Design review of a nanobody against a DUF5076 protein

The target is a DUF5076 domain-containing protein from Nitrobacteraceae, or possibly one domain of it: MSIFKGTRSIDGVRVTVDGQPLDHVLHIRTYGSGFFEWSYEGDEPMQLSLAILNEYYGDQQKALSMTERFMKEIVANFDNDWVMTSEDIRTALLQMHPISTDASVR

The starting nanobody (VHH) is: QVQLVESGGGLVQAGGSLRLSCAASGFTFSEGLMAWYRQAPGKQRELVAAILPDGITGYADFVKGRFTISRGNAKNTVYLQMNSLSVEDTAVYYCATYLRESRWVSKEYWGQGTQVTVSS

The target site combines helix residues (Glu73, Ile74, Asn77, Glu87, Asp88, Ala92), strand residues (Ile3, Lys5, Arg14, Trp82 through Thr85) and loop residues (Met1, Asp18 through Pro21, Phe78, Asp79, Asp81). Numbering runs sequentially along each chain and follows no antibody scheme.

All structures and binding outcomes here are computer predictions, and none has been measured. Each variant is compared with its parent, the best design up to that point. The starting nanobody has no reliably modelled position on the target.

Swapping Val105 to Ser in the binder's CDR3 leaves computed binding about level. A small hydroxyl replaces a branched hydrophobic group, but the pose remains uncertain and the swap is not kept.

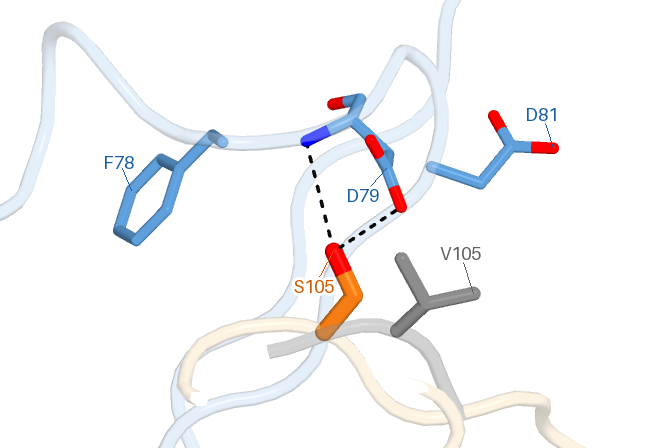
Val105 to Ser near target Phe78, Asp79 and Asp81, with the old side chain gray, the new one orange and target residues blue. Dashes in these pictures mark polar contacts in a single prediction; the text follows the consensus of the predictions, so the two can differ.

Ser106 to Glu with Lys107 to Val, both in CDR3, ranks worse. The pair makes the loop more negative, which might be unwelcome at an acid-rich site, though there are no dependable contacts to confirm this.

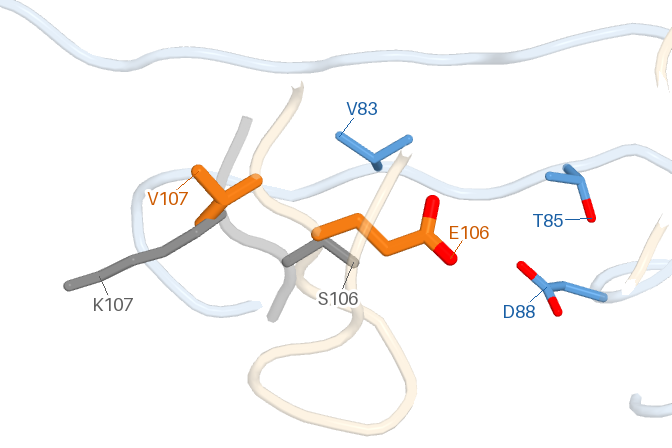
Ser106 to Glu and Lys107 to Val, with target Val83, Thr85 and Asp88.

With Leu52 to Tyr in CDR2 and Glu108 to Ala in CDR3, computed binding goes down. One swap adds aromatic bulk and the other removes a charge, and the unsettled pose does not show which matters.

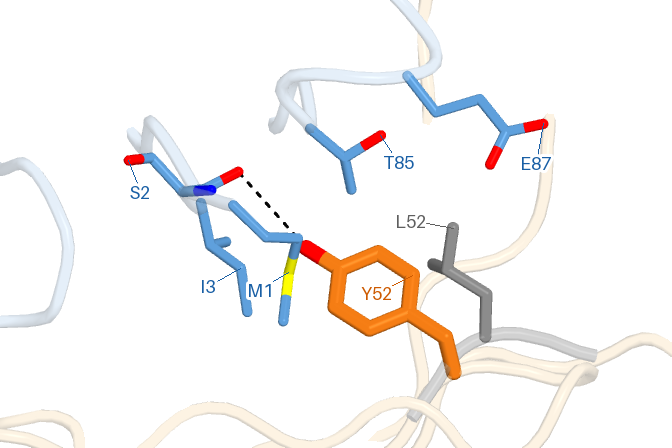
Leu52 to Tyr beside target Met1, Ile3 and Glu87.

A variant combining Leu33 to His in CDR1 and Tyr98 to Thr in CDR3 is predicted to bind more weakly. Both swaps give up hydrophobic surface, a possible cause that the uncertain structures cannot verify.

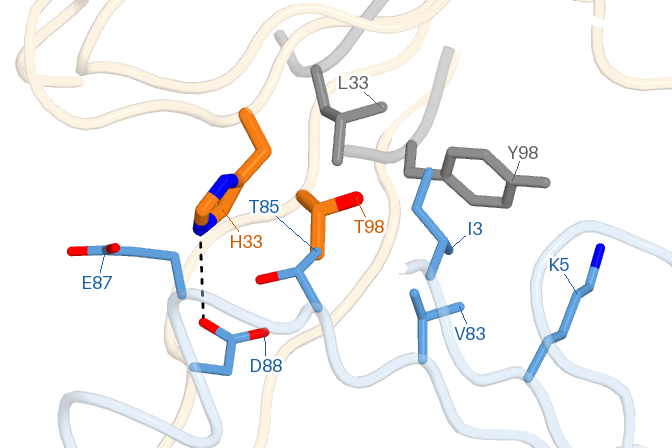
Leu33 to His and Tyr98 to Thr, with target Ile3, Lys5, Val83 and Thr85.

For Gly58 to Val in CDR2 plus Val105 to Tyr, the predicted effect is negative. Both positions grow and the glycine's backbone freedom is lost, yet the nanobody still finds no clear seat.

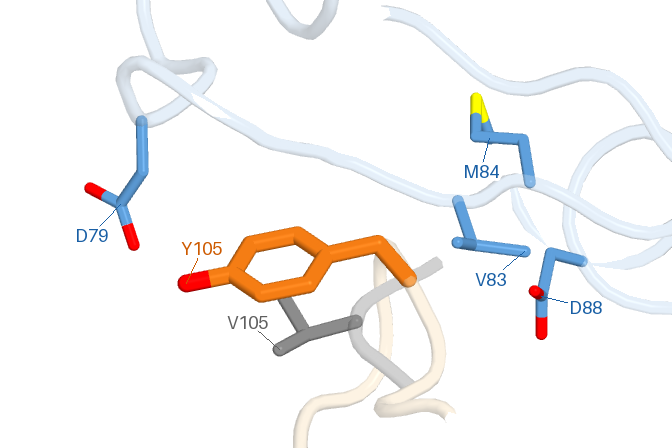
Val105 to Tyr near target Asp79, Val83 and Met84, with the old binder laid onto the new pose.

Changing Tyr98 to Trp and Ser106 to Asp lowers computed binding. CDR3 gains a larger ring and an acid, and no trustworthy contacts separate their effects.

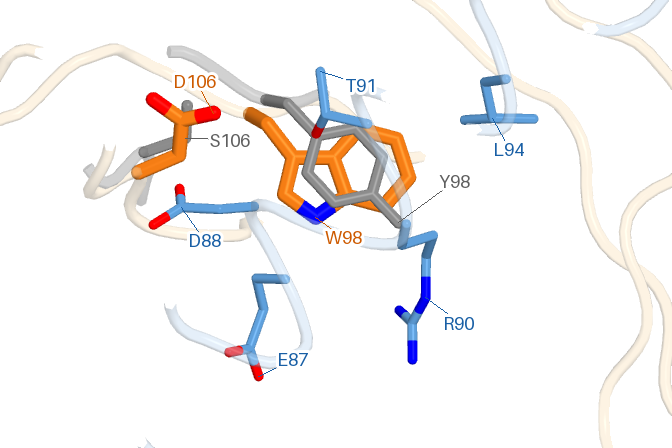
Tyr98 to Trp and Ser106 to Asp near target Glu87, Asp88 and Arg90, with the old binder overlaid on the new pose.

Val105 to Ala together with Ser106 to Asp ranks worse, again without a defined pose. Each variant with an acid at binder position 106 has now lost ground. Repulsion from the target's acids is plausible, but a second swap is present every time.

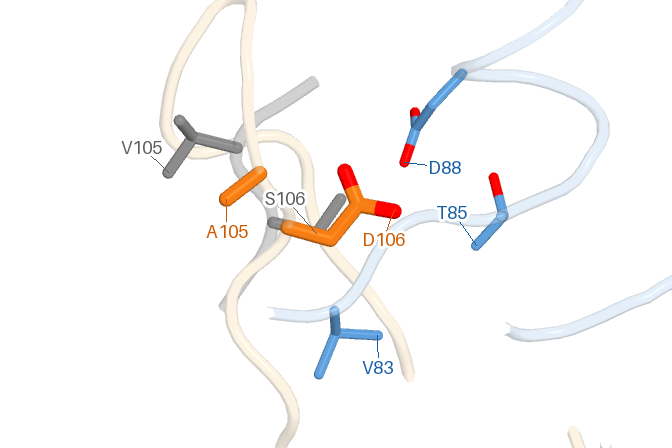
Val105 to Ala and Ser106 to Asp near target Val83, Thr85 and Asp88, with the old binder superposed on the new pose.

On its own, Glu108 to Ala has a negative predicted effect. The glutamate seems useful, although no partner can be assigned in these models, and simply removing negative charge is evidently not enough.

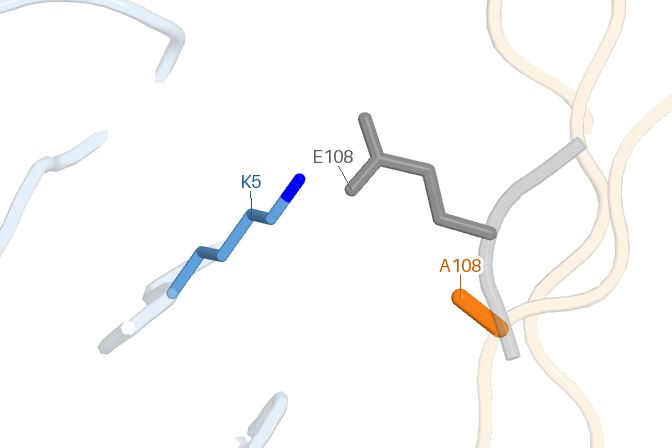
Glu108 to Ala beside target Lys5.

The Tyr98 to Phe variant is predicted to bind more weakly. Only the hydroxyl is removed, which suggests that it contributes something, but the pose is too doubtful to say what.

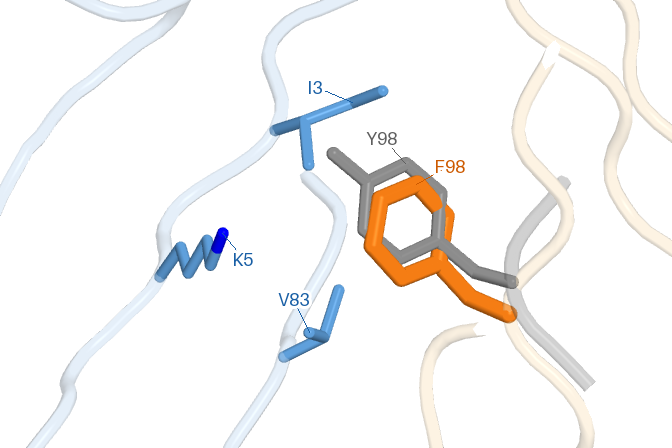
Tyr98 to Phe with target Ile3, Lys5 and Val83.

Pairing Gly58 to Ala with Arg100 to Leu in CDR3 sends computed binding down. Losing a positive charge could be costly against this acidic surface, though the swap is not isolated and the placement stays unresolved.

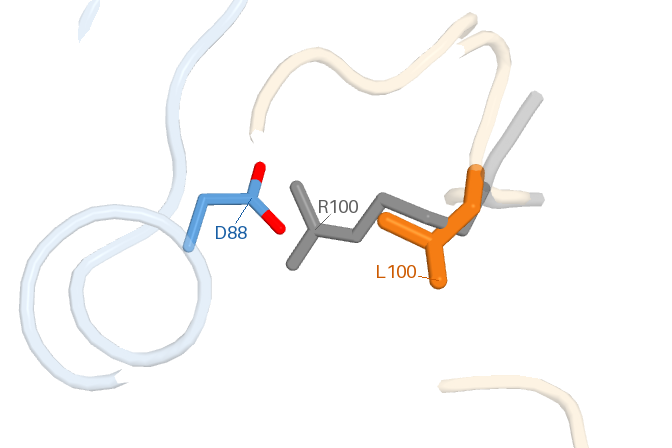
Arg100 to Leu near target Asp88, with the old binder laid onto the new pose.

Ser106 to Phe with Lys107 to Leu ranks far better, and this variant becomes the parent. The nanobody now takes a well-defined pose in which its Phe106 rests against Val83 on a target strand. A phenyl ring can cover a valine's hydrophobic side chain as serine cannot, which would also fit the poor showing of acids here. Binder Leu107 makes no lasting contact with the target. Phe106 is therefore the likelier contributor, but removing the lysine may matter too, and the gain belongs to the pair.

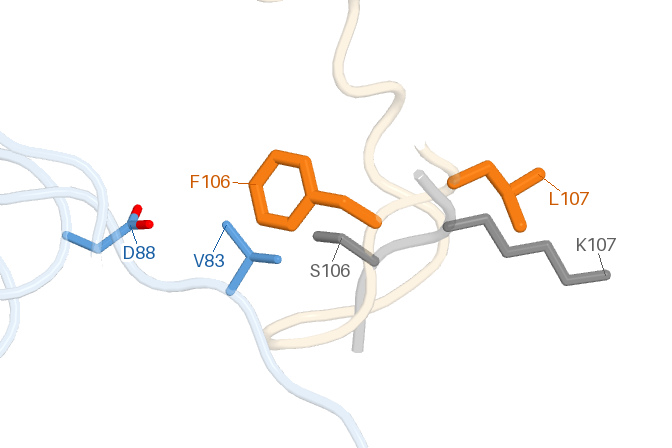
Ser106 to Phe and Lys107 to Leu, with target Val83 and Asp88.

With Tyr59 to His in CDR2, the nanobody is predicted to bind more tightly, and the swap is carried forward. Neither ring touches the target consistently, so the contacts do not explain the gain. An indirect effect on the binder's own shape is possible.

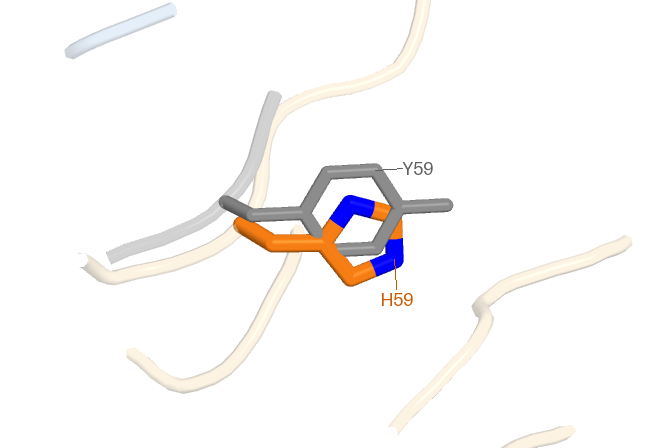
Tyr59 to His, with no target residue close enough to be drawn.

When Trp104 to Tyr in CDR3 is combined with Val105 to Ser, computed binding drops sharply. In the parent, Trp104 lies against target Ile74, Phe78, Met84 and Asp88, while its backbone hydrogen bonds to the backbone of target Val83. Binder Val105 leans on target Asp79. The variant can no longer be placed with confidence. Shrinking both neighbours probably removes too much of the hydrophobic surface that seats the loop.

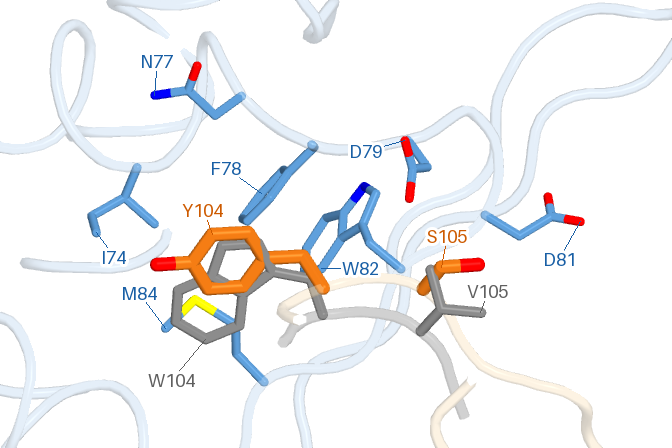
Trp104 to Tyr and Val105 to Ser among target Ile74, Phe78, Asp79 and Met84.

Trp104 to Tyr alone ranks far worse than the parent. This time the pose holds, and the tyrosine keeps the backbone hydrogen bond to target Val83 and the packing against Ile74, Phe78 and Met84. However, it loses target Asp88 and meets Asn77 instead. In this parent, the smaller, more polar ring seems to fill the largely hydrophobic pocket less well. The comparison with the previous variant also suggests that binder Val105 helps hold the pose.

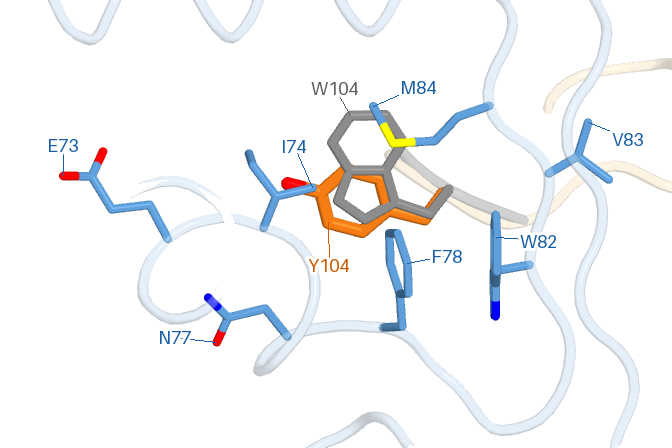
Trp104 to Tyr with target Ile74, Asn77, Phe78, Val83 and Met84.

The predicted effect of Ala50 to Val in CDR2 is strongly negative. The parent's alanine just grazes target Met1 and Ile3, and with valine the defined pose is lost. Such light contact can look like room to grow, but a branched side chain may crowd either the target or neighbouring binder residues.

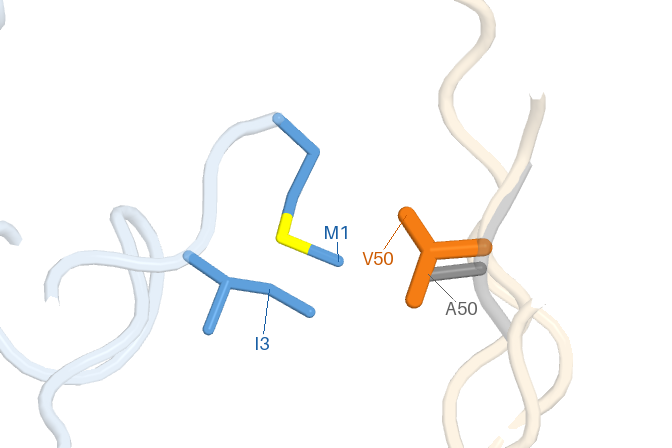
Ala50 to Val beside target Met1 and Ile3.

A variant carrying Ser102 to Arg in CDR3 and Trp104 to Tyr is predicted to bind far more tightly, and it becomes the parent. Where Ser102 only brushes target Asp79, the long, positively charged arginine forms a salt bridge with it. Binder Tyr104 sits against target Ile74, Phe78, Met84 and Asp88 and keeps the backbone bond to Val83, matching the tryptophan's contacts. Binder Arg103 also gains a hydrogen bond to the backbone of target Glu73.

Because Trp104 to Tyr alone ranks far worse on the same parent, Arg102 accounts for the reversal. The salt bridge may hold the loop where tyrosine fits well. Arg102 is untested alongside Trp104, so which ring is better in its presence remains unknown.

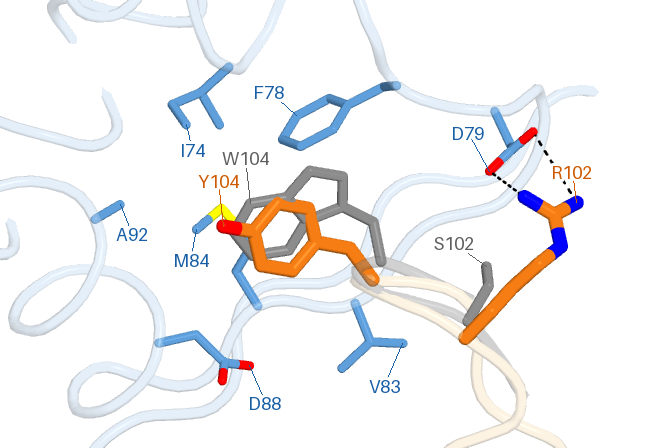
Ser102 to Arg and Trp104 to Tyr, with target Ile74, Phe78, Asp79, Met84 and Asp88.

Leu52 to Tyr with Glu108 to Asp brings computed binding far down. In the parent, Leu52 nestles against target Met1 and Glu87, and Glu108 forms a salt bridge with target Lys5. The variant has no dependable pose. Tyrosine may be too bulky for the leucine's place, and aspartate may be too short to reach the lysine. The latter would agree with the earlier loss from Glu108 to Ala, but either swap could be responsible.

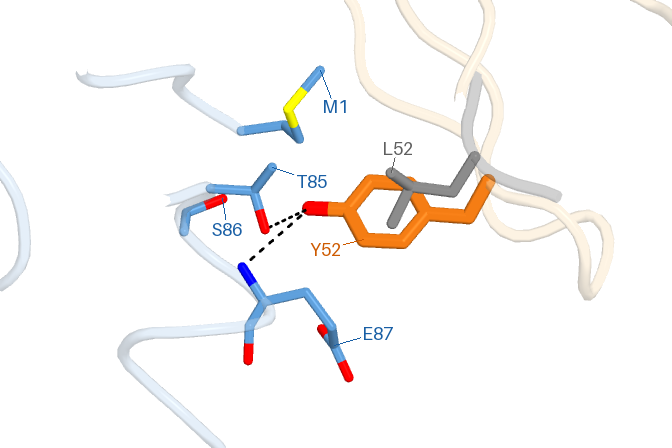
Leu52 to Tyr near target Met1, Thr85, Ser86 and Glu87.

The best design overall ranks far better than the start and has a confidently modelled interface. It carries Tyr59 to His, Ser102 to Arg, Trp104 to Tyr, Ser106 to Phe and Lys107 to Leu.

Its sequence is: QVQLVESGGGLVQAGGSLRLSCAASGFTFSEGLMAWYRQAPGKQRELVAAILPDGITGHADFVKGRFTISRGNAKNTVYLQMNSLSVEDTAVYYCATYLRERRYVFLEYWGQGTQVTVSS

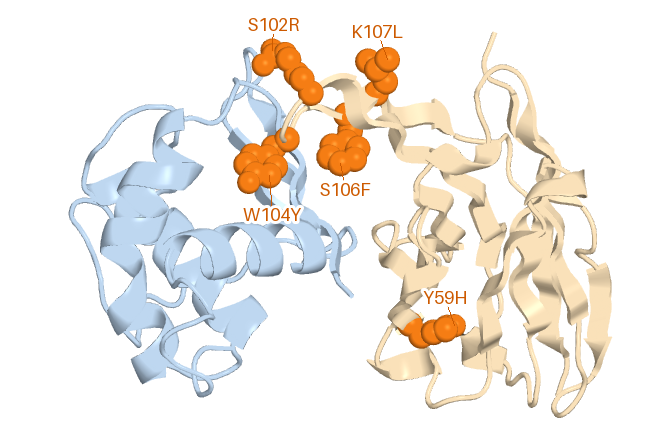
The final complex, with the target pale blue, the binder pale orange and side chains that differ from the start as orange spheres.

The predictions favor a binder whose CDR3 covers the target's hydrophobic patch with aromatic rings and pairs with the charges around it. Binder position 104 takes an aromatic side chain against target Ile74, Phe78 and Met84, with its backbone bonded to Val83. Binder Phe106 covers Val83, and Tyr98 spans target Ile3 and Val83. Around this core, binder Arg100, Arg102 and Glu108 pair with target Asp88, Asp79 and Lys5 respectively. Binder Val105 adds packing on Asp79, and Arg103 reaches the backbone of target Glu73.

Outside CDR3, the modelled interface rests mostly on aliphatic side chains, with binder Leu33 and Leu47 on target Ile3, Ala50 and Leu52 on target Met1, and Leu52 and Ile56 on target Glu87. The framework also takes part, as binder Gln44, Arg45 and Leu47 hydrogen bond to target Arg14, Gln20 and Asp18 respectively. His59 is favored in the binder for reasons the contacts do not reveal, and Leu107 is supported only together with Phe106.

The predictions argue against enlarging binder Ala50 to valine, removing the Tyr98 hydroxyl, trimming Glu108 to alanine, or using Tyr104 without Arg102. Acids at position 106, tyrosine at 52, aspartate at 108 and replacements for Gly58 also look unfavorable, though that evidence comes only from paired swaps.